# Fitting a nanobody to the surface of SdhE

A glutamate stands out on this face of SdhE, a charged side chain on a helix amid mostly nonpolar neighbours. The target is the FAD assembly factor SdhE from Alphaproteobacteria, and the binder is a nanobody (VHH). Every structure and binding outcome here comes from prediction, and nothing has been measured.

Target sequence: MIEENRLRRLKFRAWHRGTKEADLMVGGFFDAHAASFTEEQADLFEALLEEEDVDIMAWAIGVAPCPARYEGAMMDAMRKLDYVPIAK

Starting nanobody: QVQLVESGGGLVRPGGSLRLSCAASGSISSLFSVGWYRQAPGKQRELVARIFPSGTALYADSVKGRFTISRDNAKNAVYLQMNSLKPEDTAVYYCNALRTRRGLQEYWGQGTQVTVSS

Folding the sequences together gives this model.
């Protein structure tokens, strides 16, 4: 069970990446999946937030393999890209 | 449904340049990203370059510094400027677009041949 204050901070960081597409991908993923995070997934997501947005996007769209630490159910879900909001 | 039409392929000598164009039937500003892939005979299709709405671009290591992806919203097109072409760049080049409306939607063009040969 993830503390509400931690989730609020993660949400803020996920949505303030500095580009629209990174906000939508990282923030959109957080909004769609954070309610179901285990503690381990919250830790992994927090680590992911420290990576460069260009790299995160490349991993999520499948054009580059991600570091082994991120492989798993969370990255599989991120690669579905079904959480990215409708553009315009 | 988004339709993508590639143009600008052809035969060029090593060291030459080509500019590929990808025209979309809908507004490219509504697309999550647009990119170029290539497939040489007997090989898997691979990413060449991809561009996002902010202008952020991804490149395969093999083309960094030689290829530049760009987009022009006014002309509703995405371009791939290919400089310093090598025989190993020979492939069919496909335009790819991602749209995120009620899930991920992926669109492919029919491809345009690029041949780099003496």
């Amino acid at each position: 069970m993830i503390e509400e204050n931690r989730l609020r901070r993660l949400k803020f960081r996920a949505w303030h990446r500095g580009t629209k597409e990174a906000d939508l991908m990282v923030g959109g993923f957080f909004d769609a999946h954070a309610a179901s995070f285990t503690e381990e997934q919250a830790d992994l997501f927090e680590a992911l937030l420290e990576e460069e947005d260009v790299d995160i996007m490349a991993w999520a769209i499948g054009v580059a393999p991600c570091p082994a630490r991120y492989e798993g159910a969370m990255m599989d879900a991120m690669r579905k890209l079904d959480y990215v909001p409708i553009a315009k | 449904q988004v339709q993508l039409v590639e143009s600008g392929g052809g035969l060029v000598r090593p060291g030459g340049s080509l500019r590929l164009s990808c025209a979309a039937s809908g507004s490219i500003s509504s697309l999550f990203s647009v990119g170029w892939y290539r497939q040489a005979p007997g090989k898997q299709r691979e990413l060449v370059a991809r561009i996002f709405p902010s202008g952020t671009a991804l490149y395969a290591d093999s083309v960094k510094g030689r290829f530049t992806i760009s987009r022009d919203n006014a002309k509703n097109a995405v371009y791939l400027q290919m400089n310093s072409l090598k025989p190993e760049d020979t492939a069919v080049y496909y335009c790819n677009a991602l749209r995120t409306r009620r899930g991920l939607q992926e669109y492919w063009g029919q491809g345009t041949q690029v041949t780099v040969s003496s």

Numbering is sequential along each chain, with no antibody scheme. Residues belong to the nanobody unless I mark them as the target's.

The glutamate is target E21, which starts out surrounded by F32 from CDR1 and by F52, P53, S54 and T56 from CDR2. Framework L47 rests on target V63, while CDR3 reaches target I61 and the loop bearing target L81, V84 and I86. Each mutant is made from, and compared with, the incumbent, meaning the best design so far.

## CDR2 and the loops on either side

The first mutant combines P to N at position 53, S to V at position 54, L to Y at position 58 and T to V at position 100. The result is a large predicted loss. In the incumbent, P53 and S54 meet target E21, L58 lies on target V54 and A58, and T100 touches target V84. The mutant has no reliable pose. Valine lacks the hydroxyl that S54 offers the glutamate, which is one possible cause among several.

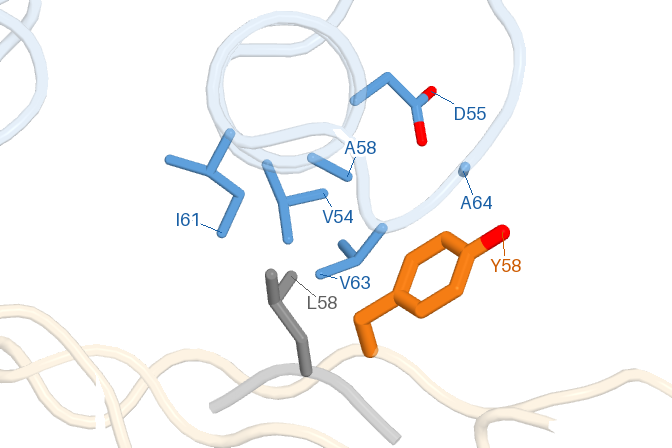
L to Y at position 58 near target V54, D55 and A58, with the old side chain gray, the new one orange and target residues blue. These views use one predicted model apiece and draw its polar contacts as dashes; the text goes by what most predictions agree on, which may be fewer bonds.

Changing T to K at position 100 also gives a large predicted loss. This CDR3 threonine sits against target V84, and the lysine version cannot be placed with confidence. A charged side chain probably makes a poor partner for that nonpolar spot.

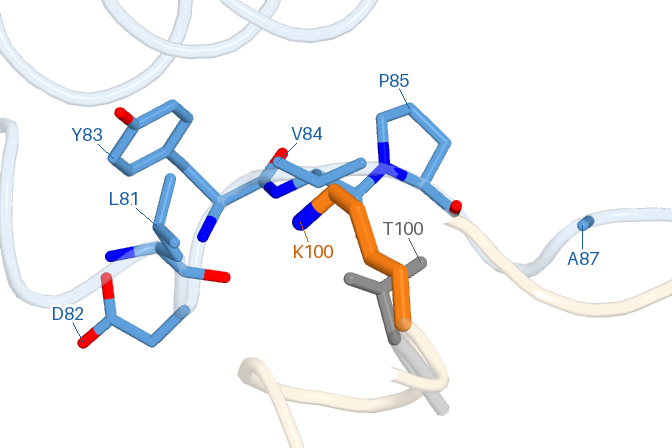
T to K at position 100, overlaid on the incumbent's pose near target D82, Y83 and V84.

Next come S to T at position 29, R to G at position 50, S to K at position 54 and T to V at position 56, for a large predicted loss. S29 only grazes target A87 and K88, as R50 does target I61, but S54 and T56 hydrogen bond to target E21. Removing both hydroxyls may leave the carboxylate short of partners, though there is no dependable pose to check.

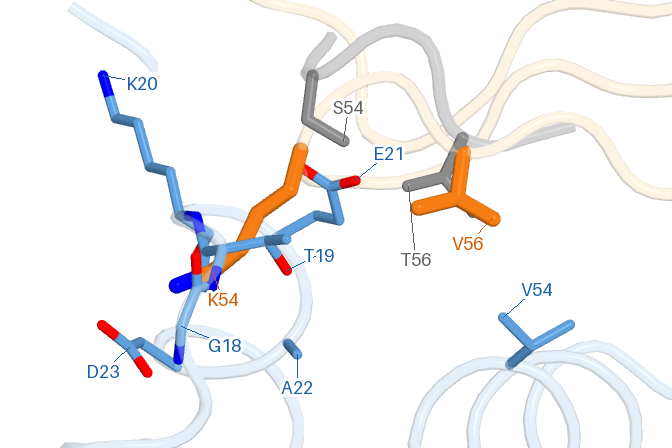
T to V at position 56 and S to K at position 54, overlaid on the incumbent's pose around target T19 and E21.

Together, S to D at position 29, F to H at position 52, L to M at position 58 and T to W at position 100 produce a predicted loss. F52 normally covers target E21, M57 and I61. Histidine is more polar, and tryptophan demands much more room beside target V84. Either could matter, but the mutant's placement is uncertain and the mutations cannot be separated.

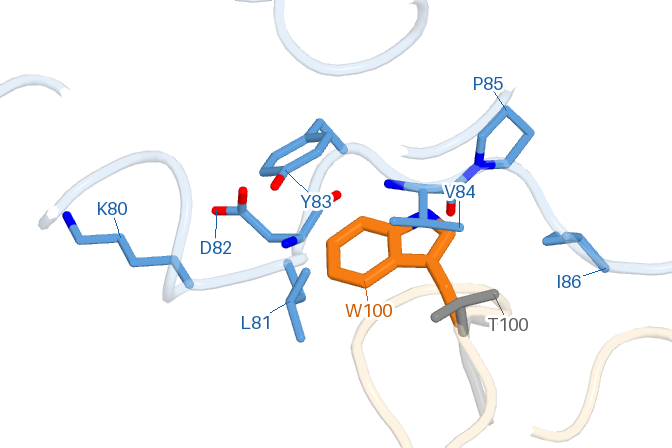
T to W at position 100, overlaid on the incumbent's pose beside target L81, V84 and P85.

With F to E at position 52, S to K at position 54, L to G at position 58 and L to P at position 98, the predicted loss is large. No clear pose emerges. In the old arrangement, E52 would put a negative charge next to target E21, glycine would uncover target V54 and A58, and proline would replace the leucine on target I61. Any of these might contribute.

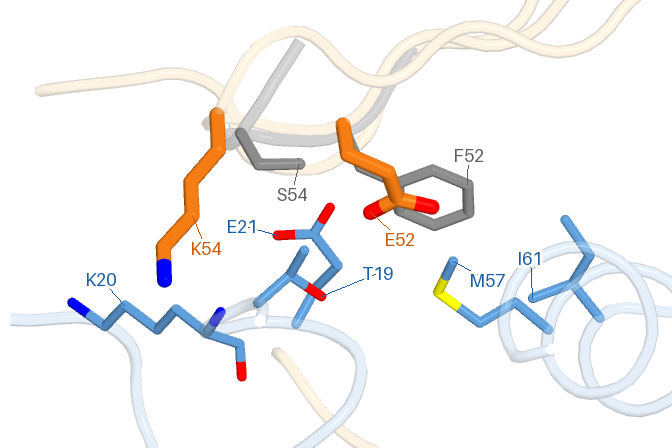
F to E at position 52 and S to K at position 54, overlaid on the incumbent's pose near target E21, M57 and I61.

## The CDR1 ring and the CDR3 flank

On its own, F to H at position 32 brings a large predicted loss. F32 lies across target E21, M25 and V84, whereas the histidine mutant has no trustworthy placement. Histidine keeps a ring but is smaller and more polar, so I infer that this position depends on nonpolar surface despite the nearby acid.

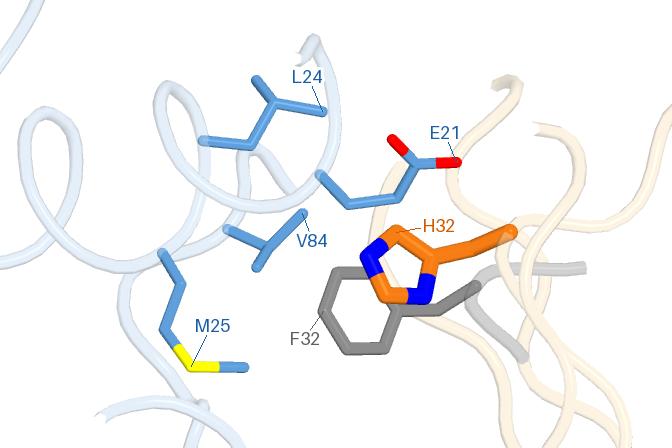
F to H at position 32, with target E21, L24, M25 and V84.

Swapping L to F at position 104 leads to a large predicted loss as well. The leucine meets target L81, and the model finds no convincing pose once it is replaced. Both side chains are hydrophobic, which suggests that size or shape matters here.

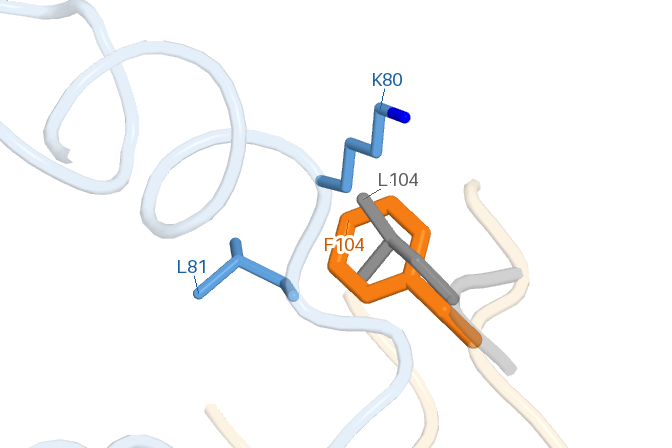
L to F at position 104, overlaid on the incumbent's pose by target K80 and L81.

The combination of S to T at position 29, S to G at position 54, G to T at position 103 and L to G at position 104 ends in a large predicted loss. S29 and G103 only skim the target. The new glycines are likelier culprits, since they remove the side chains facing target T19, E21 and L81, but the mutant's contacts are unresolved.

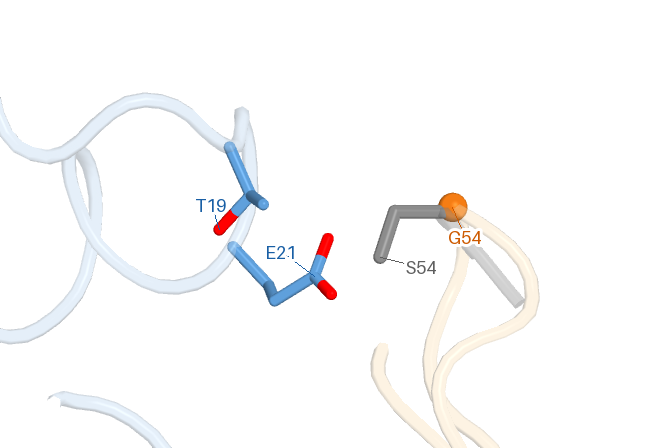
S to G at position 54, overlaid on the incumbent's pose with target T19 and E21.

For L to I at position 98, the outcome is a predicted loss. L98 leans on target I61, and the mutant has no firm pose. Isoleucine branches closer to the backbone, so it may reach that neighbour less well.

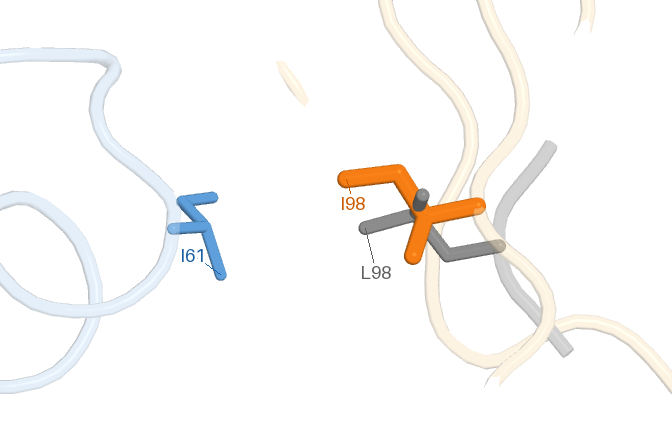
L to I at position 98 beside target I61.

Mutating R to M at position 102 yields a predicted loss. This CDR3 arginine has no consistent contact with the target, and the methionine version is not reliably placed. The contacts don't explain the result.

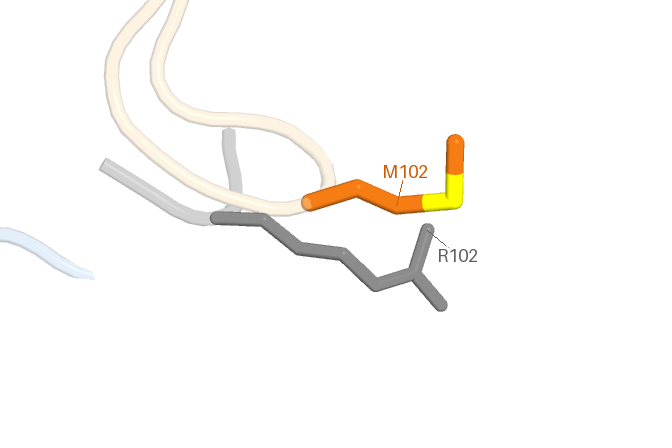
R to M at position 102, with no target residue near enough to draw.

## CDR2 against the target's helices

The single mutation F to L at position 52 causes a large predicted loss. Phenylalanine spans target E21, M57 and I61, while leucine leaves the pose uncertain. Hydrophobicity alone seems insufficient, and a broad, flat ring may be needed to bridge these residues.

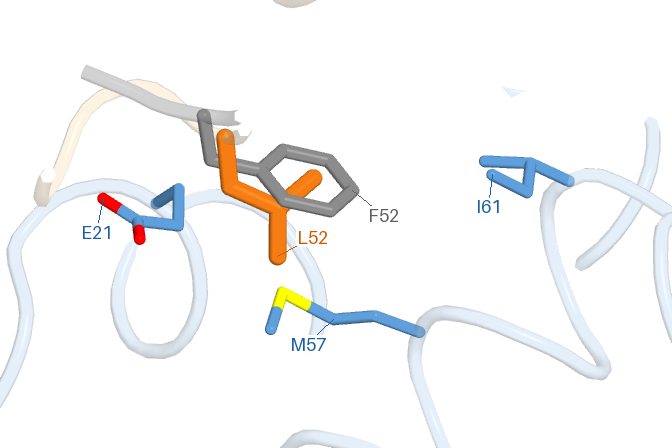
F to L at position 52, overlaid on the incumbent's pose among target E21, M57 and I61.

Going from L to R at position 58 carries a large predicted loss. The leucine covers target V54 and A58, both small and nonpolar, and a long cationic side chain plausibly suits them poorly. Target D55 is close by, but there is no credible pose to support a salt bridge.

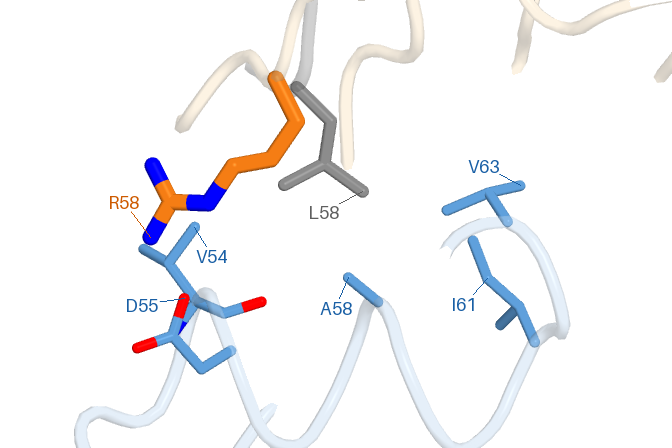
L to R at position 58, overlaid on the incumbent's pose near target V54, D55 and A58.

Another mutant has F to M at position 52, S to Q at position 54, L to I at position 58 and G to H at position 103, and it shows a predicted loss. It gives up the ring over target M57 and I61 and lengthens the short hydrogen bond donor at target E21. Both are reasonable suspects, though without a settled pose I can't apportion blame.

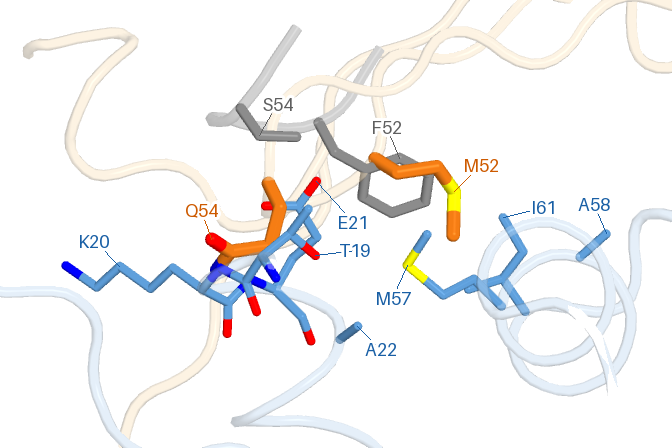
S to Q at position 54 and F to M at position 52, overlaid on the incumbent's pose near target T19, E21 and M57.

The single mutation F to Y at position 52 gives a predicted gain, and this mutant becomes the incumbent. Tyrosine stays on target E21 and M57, although it no longer packs against target I61, and L58 loses its packing on target A58. It keeps the six-membered ring that leucine lacks and adds a hydroxyl. That may suit a partly polar site, but the contact changes alone don't account for the gain.

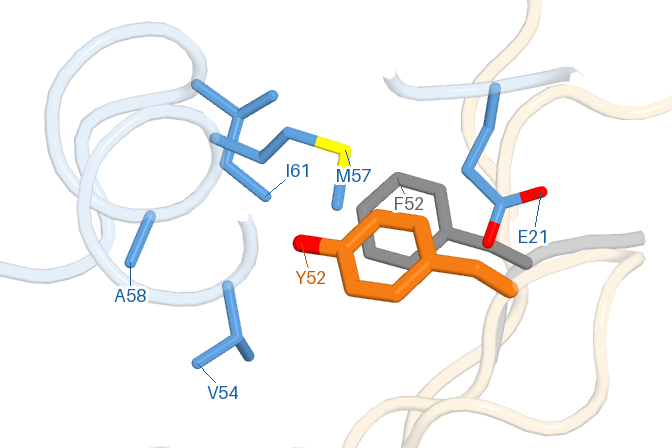
F to Y at position 52, with target E21, V54, M57, A58 and I61.

## Around the rim of the site

With Y52 carried forward, S to R at position 30 results in a predicted loss. This CDR1 serine has no regular partner on the target, and the arginine mutant has no secure pose. The cause isn't apparent from the contacts.

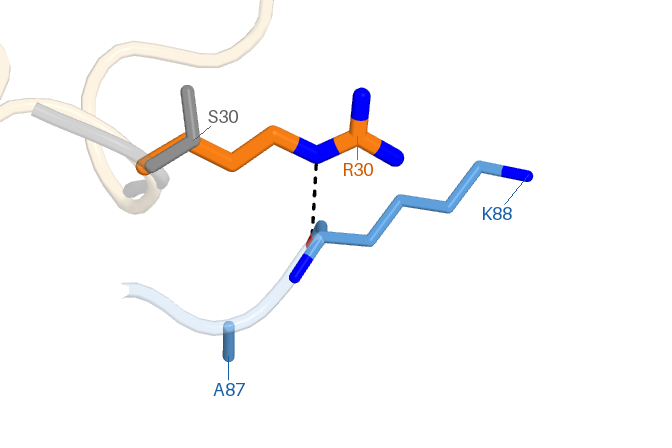
S to R at position 30 near target A87 and K88.

Changing L to V at position 104 means a large predicted loss. The mutant's placement is unclear, but valine may be too short to reach target L81 as leucine does. Since phenylalanine also fares poorly, the position appears to prefer leucine's particular length and shape.

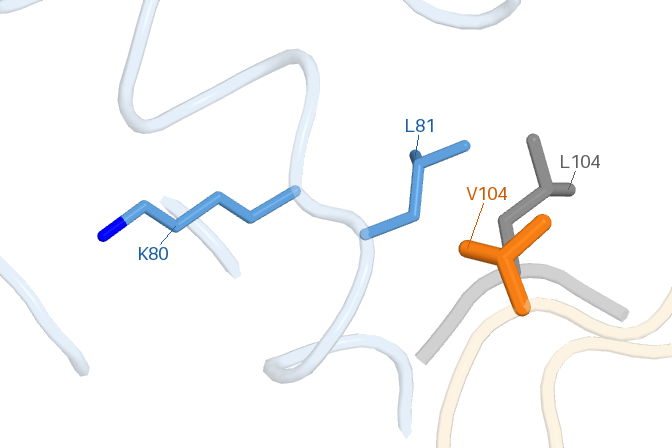
L to V at position 104, overlaid on the incumbent's pose beside target K80 and L81.

Tried alone, L to Y at position 58 comes out as a large predicted loss. The incumbent's leucine rests on target V54, and no dependable pose shows what tyrosine does instead. Its ring or hydroxyl may sit awkwardly on this helix, at least with the current neighbours.

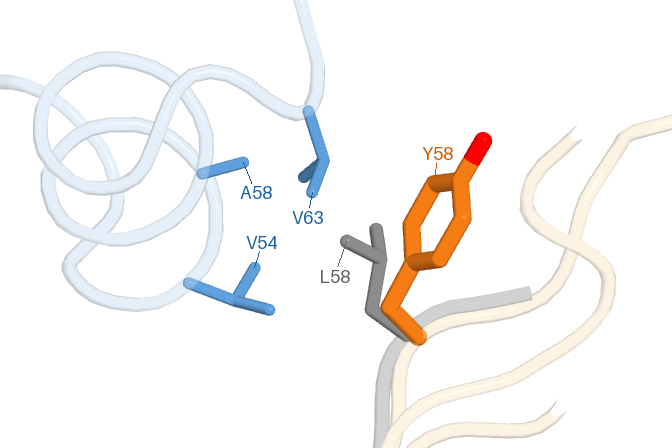
L to Y at position 58, with target V54, A58 and V63.

## The target's C-terminal loop and the adjoining helix

Replacing R with G, that is, R to G at position 101, delivers a predicted gain and a new incumbent. R101 touches target I86 in the starting design but has no persistent contact by this stage. G101 forms a backbone-to-backbone hydrogen bond with target V84, and T100 picks up a hydrogen bond to the backbone of target P85. Glycine's flexibility probably lets CDR3 lie closer along the target loop.

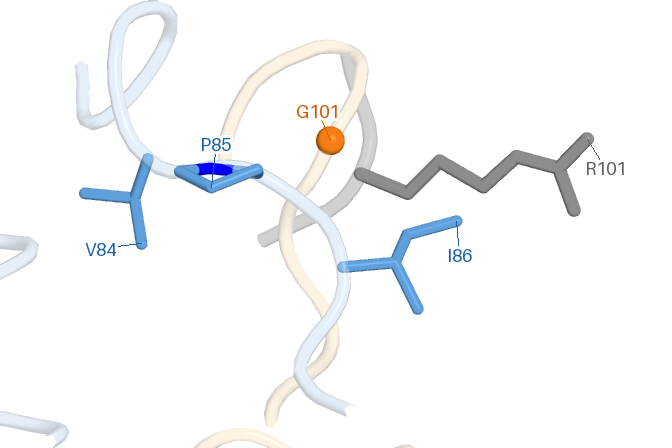
R to G at position 101 alongside target V84, P85 and I86.

On top of Y52 and G101 come T to I at position 56, L to W at position 58, L to I at position 98 and T to L at position 100. The set makes a predicted gain, and all four mutations are kept. Where T56 by now only brushes the target, I56 packs against target T19, V54 and M57. W58 retains the contact with target V54 and both touches and hydrogen bonds to target D55, presumably through its indole NH. Elsewhere, F32 gains target I61, R50 gains target V63 and Y52 gains target V54.

There are costs too. I98 only grazes target I61 and V63. L100 stays on target V84 but lacks threonine's hydrogen bonds to the backbone of target V84 and P85, and both F32's packing and G101's hydrogen bond with target V84 disappear. Fuller packing by CDR2 may outweigh all this, but no single mutation can take the credit. Isoleucine at position 98, a predicted loss when tried alone, could simply be a passenger.

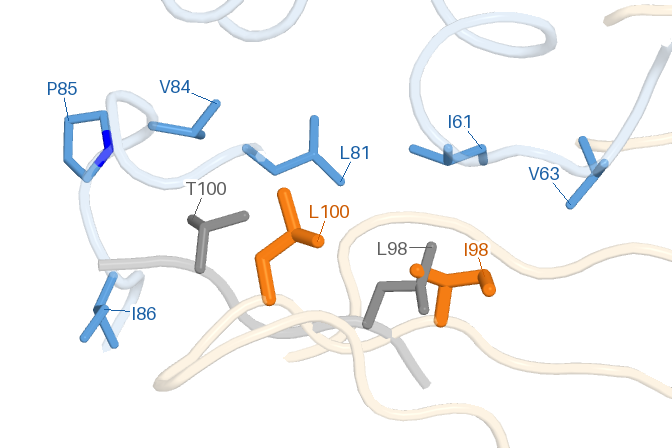
T to L at position 100 and L to I at position 98, with target I61, V63, L81 and V84.

## The interface as a whole

That last mutant is the best design overall, a large predicted gain over the start, with moderate confidence in its modelled interface.

Final nanobody: QVQLVESGGGLVRPGGSLRLSCAASGSISSLFSVGWYRQAPGKQRELVARIYPSGIAWYADSVKGRFTISRDNAKNAVYLQMNSLKPEDTAVYYCNAIRLGRGLQEYWGQGTQVTVSS

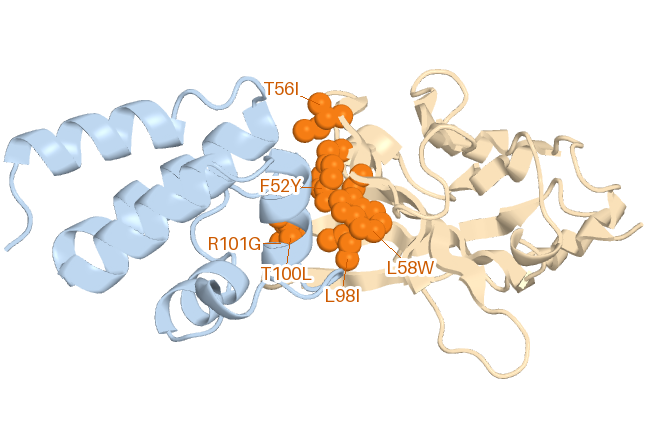
The final complex, with the target pale blue, the nanobody pale orange and side chains that differ from the start as orange spheres.

The predictions favor an interface centred on CDR2, with a small hydrogen bond donor at target E21 and nonpolar packing around it. S54 supplies that donor, with P53 alongside, although neither is ever mutated alone. Position 52 does best with tyrosine, which in the final model lies on target E21, V54 and M57 and hydrogen bonds to the backbone of target A58. I56 and W58 extend the packing and reach target D55, with the caveat that they are favored only as part of a set.

Around this core, the predictions favor a nonpolar ring at position 32, on target M25 and I61, and leucine at position 104, which ends up against target I61. L47 and R50 cover target V63. Toward target V84, they prefer an uncharged side chain at position 100 and glycine at position 101, even though the glycine's hydrogen bond does not persist.

The clearest things to avoid, by these predictions, are a positive charge at position 58 or 100, histidine at position 32, leucine in place of the ring at position 52, tyrosine at position 58, and either phenylalanine or valine at position 104. Be careful with S30 and R102 as well, since mutating either gives a predicted loss although neither has a lasting contact with the target.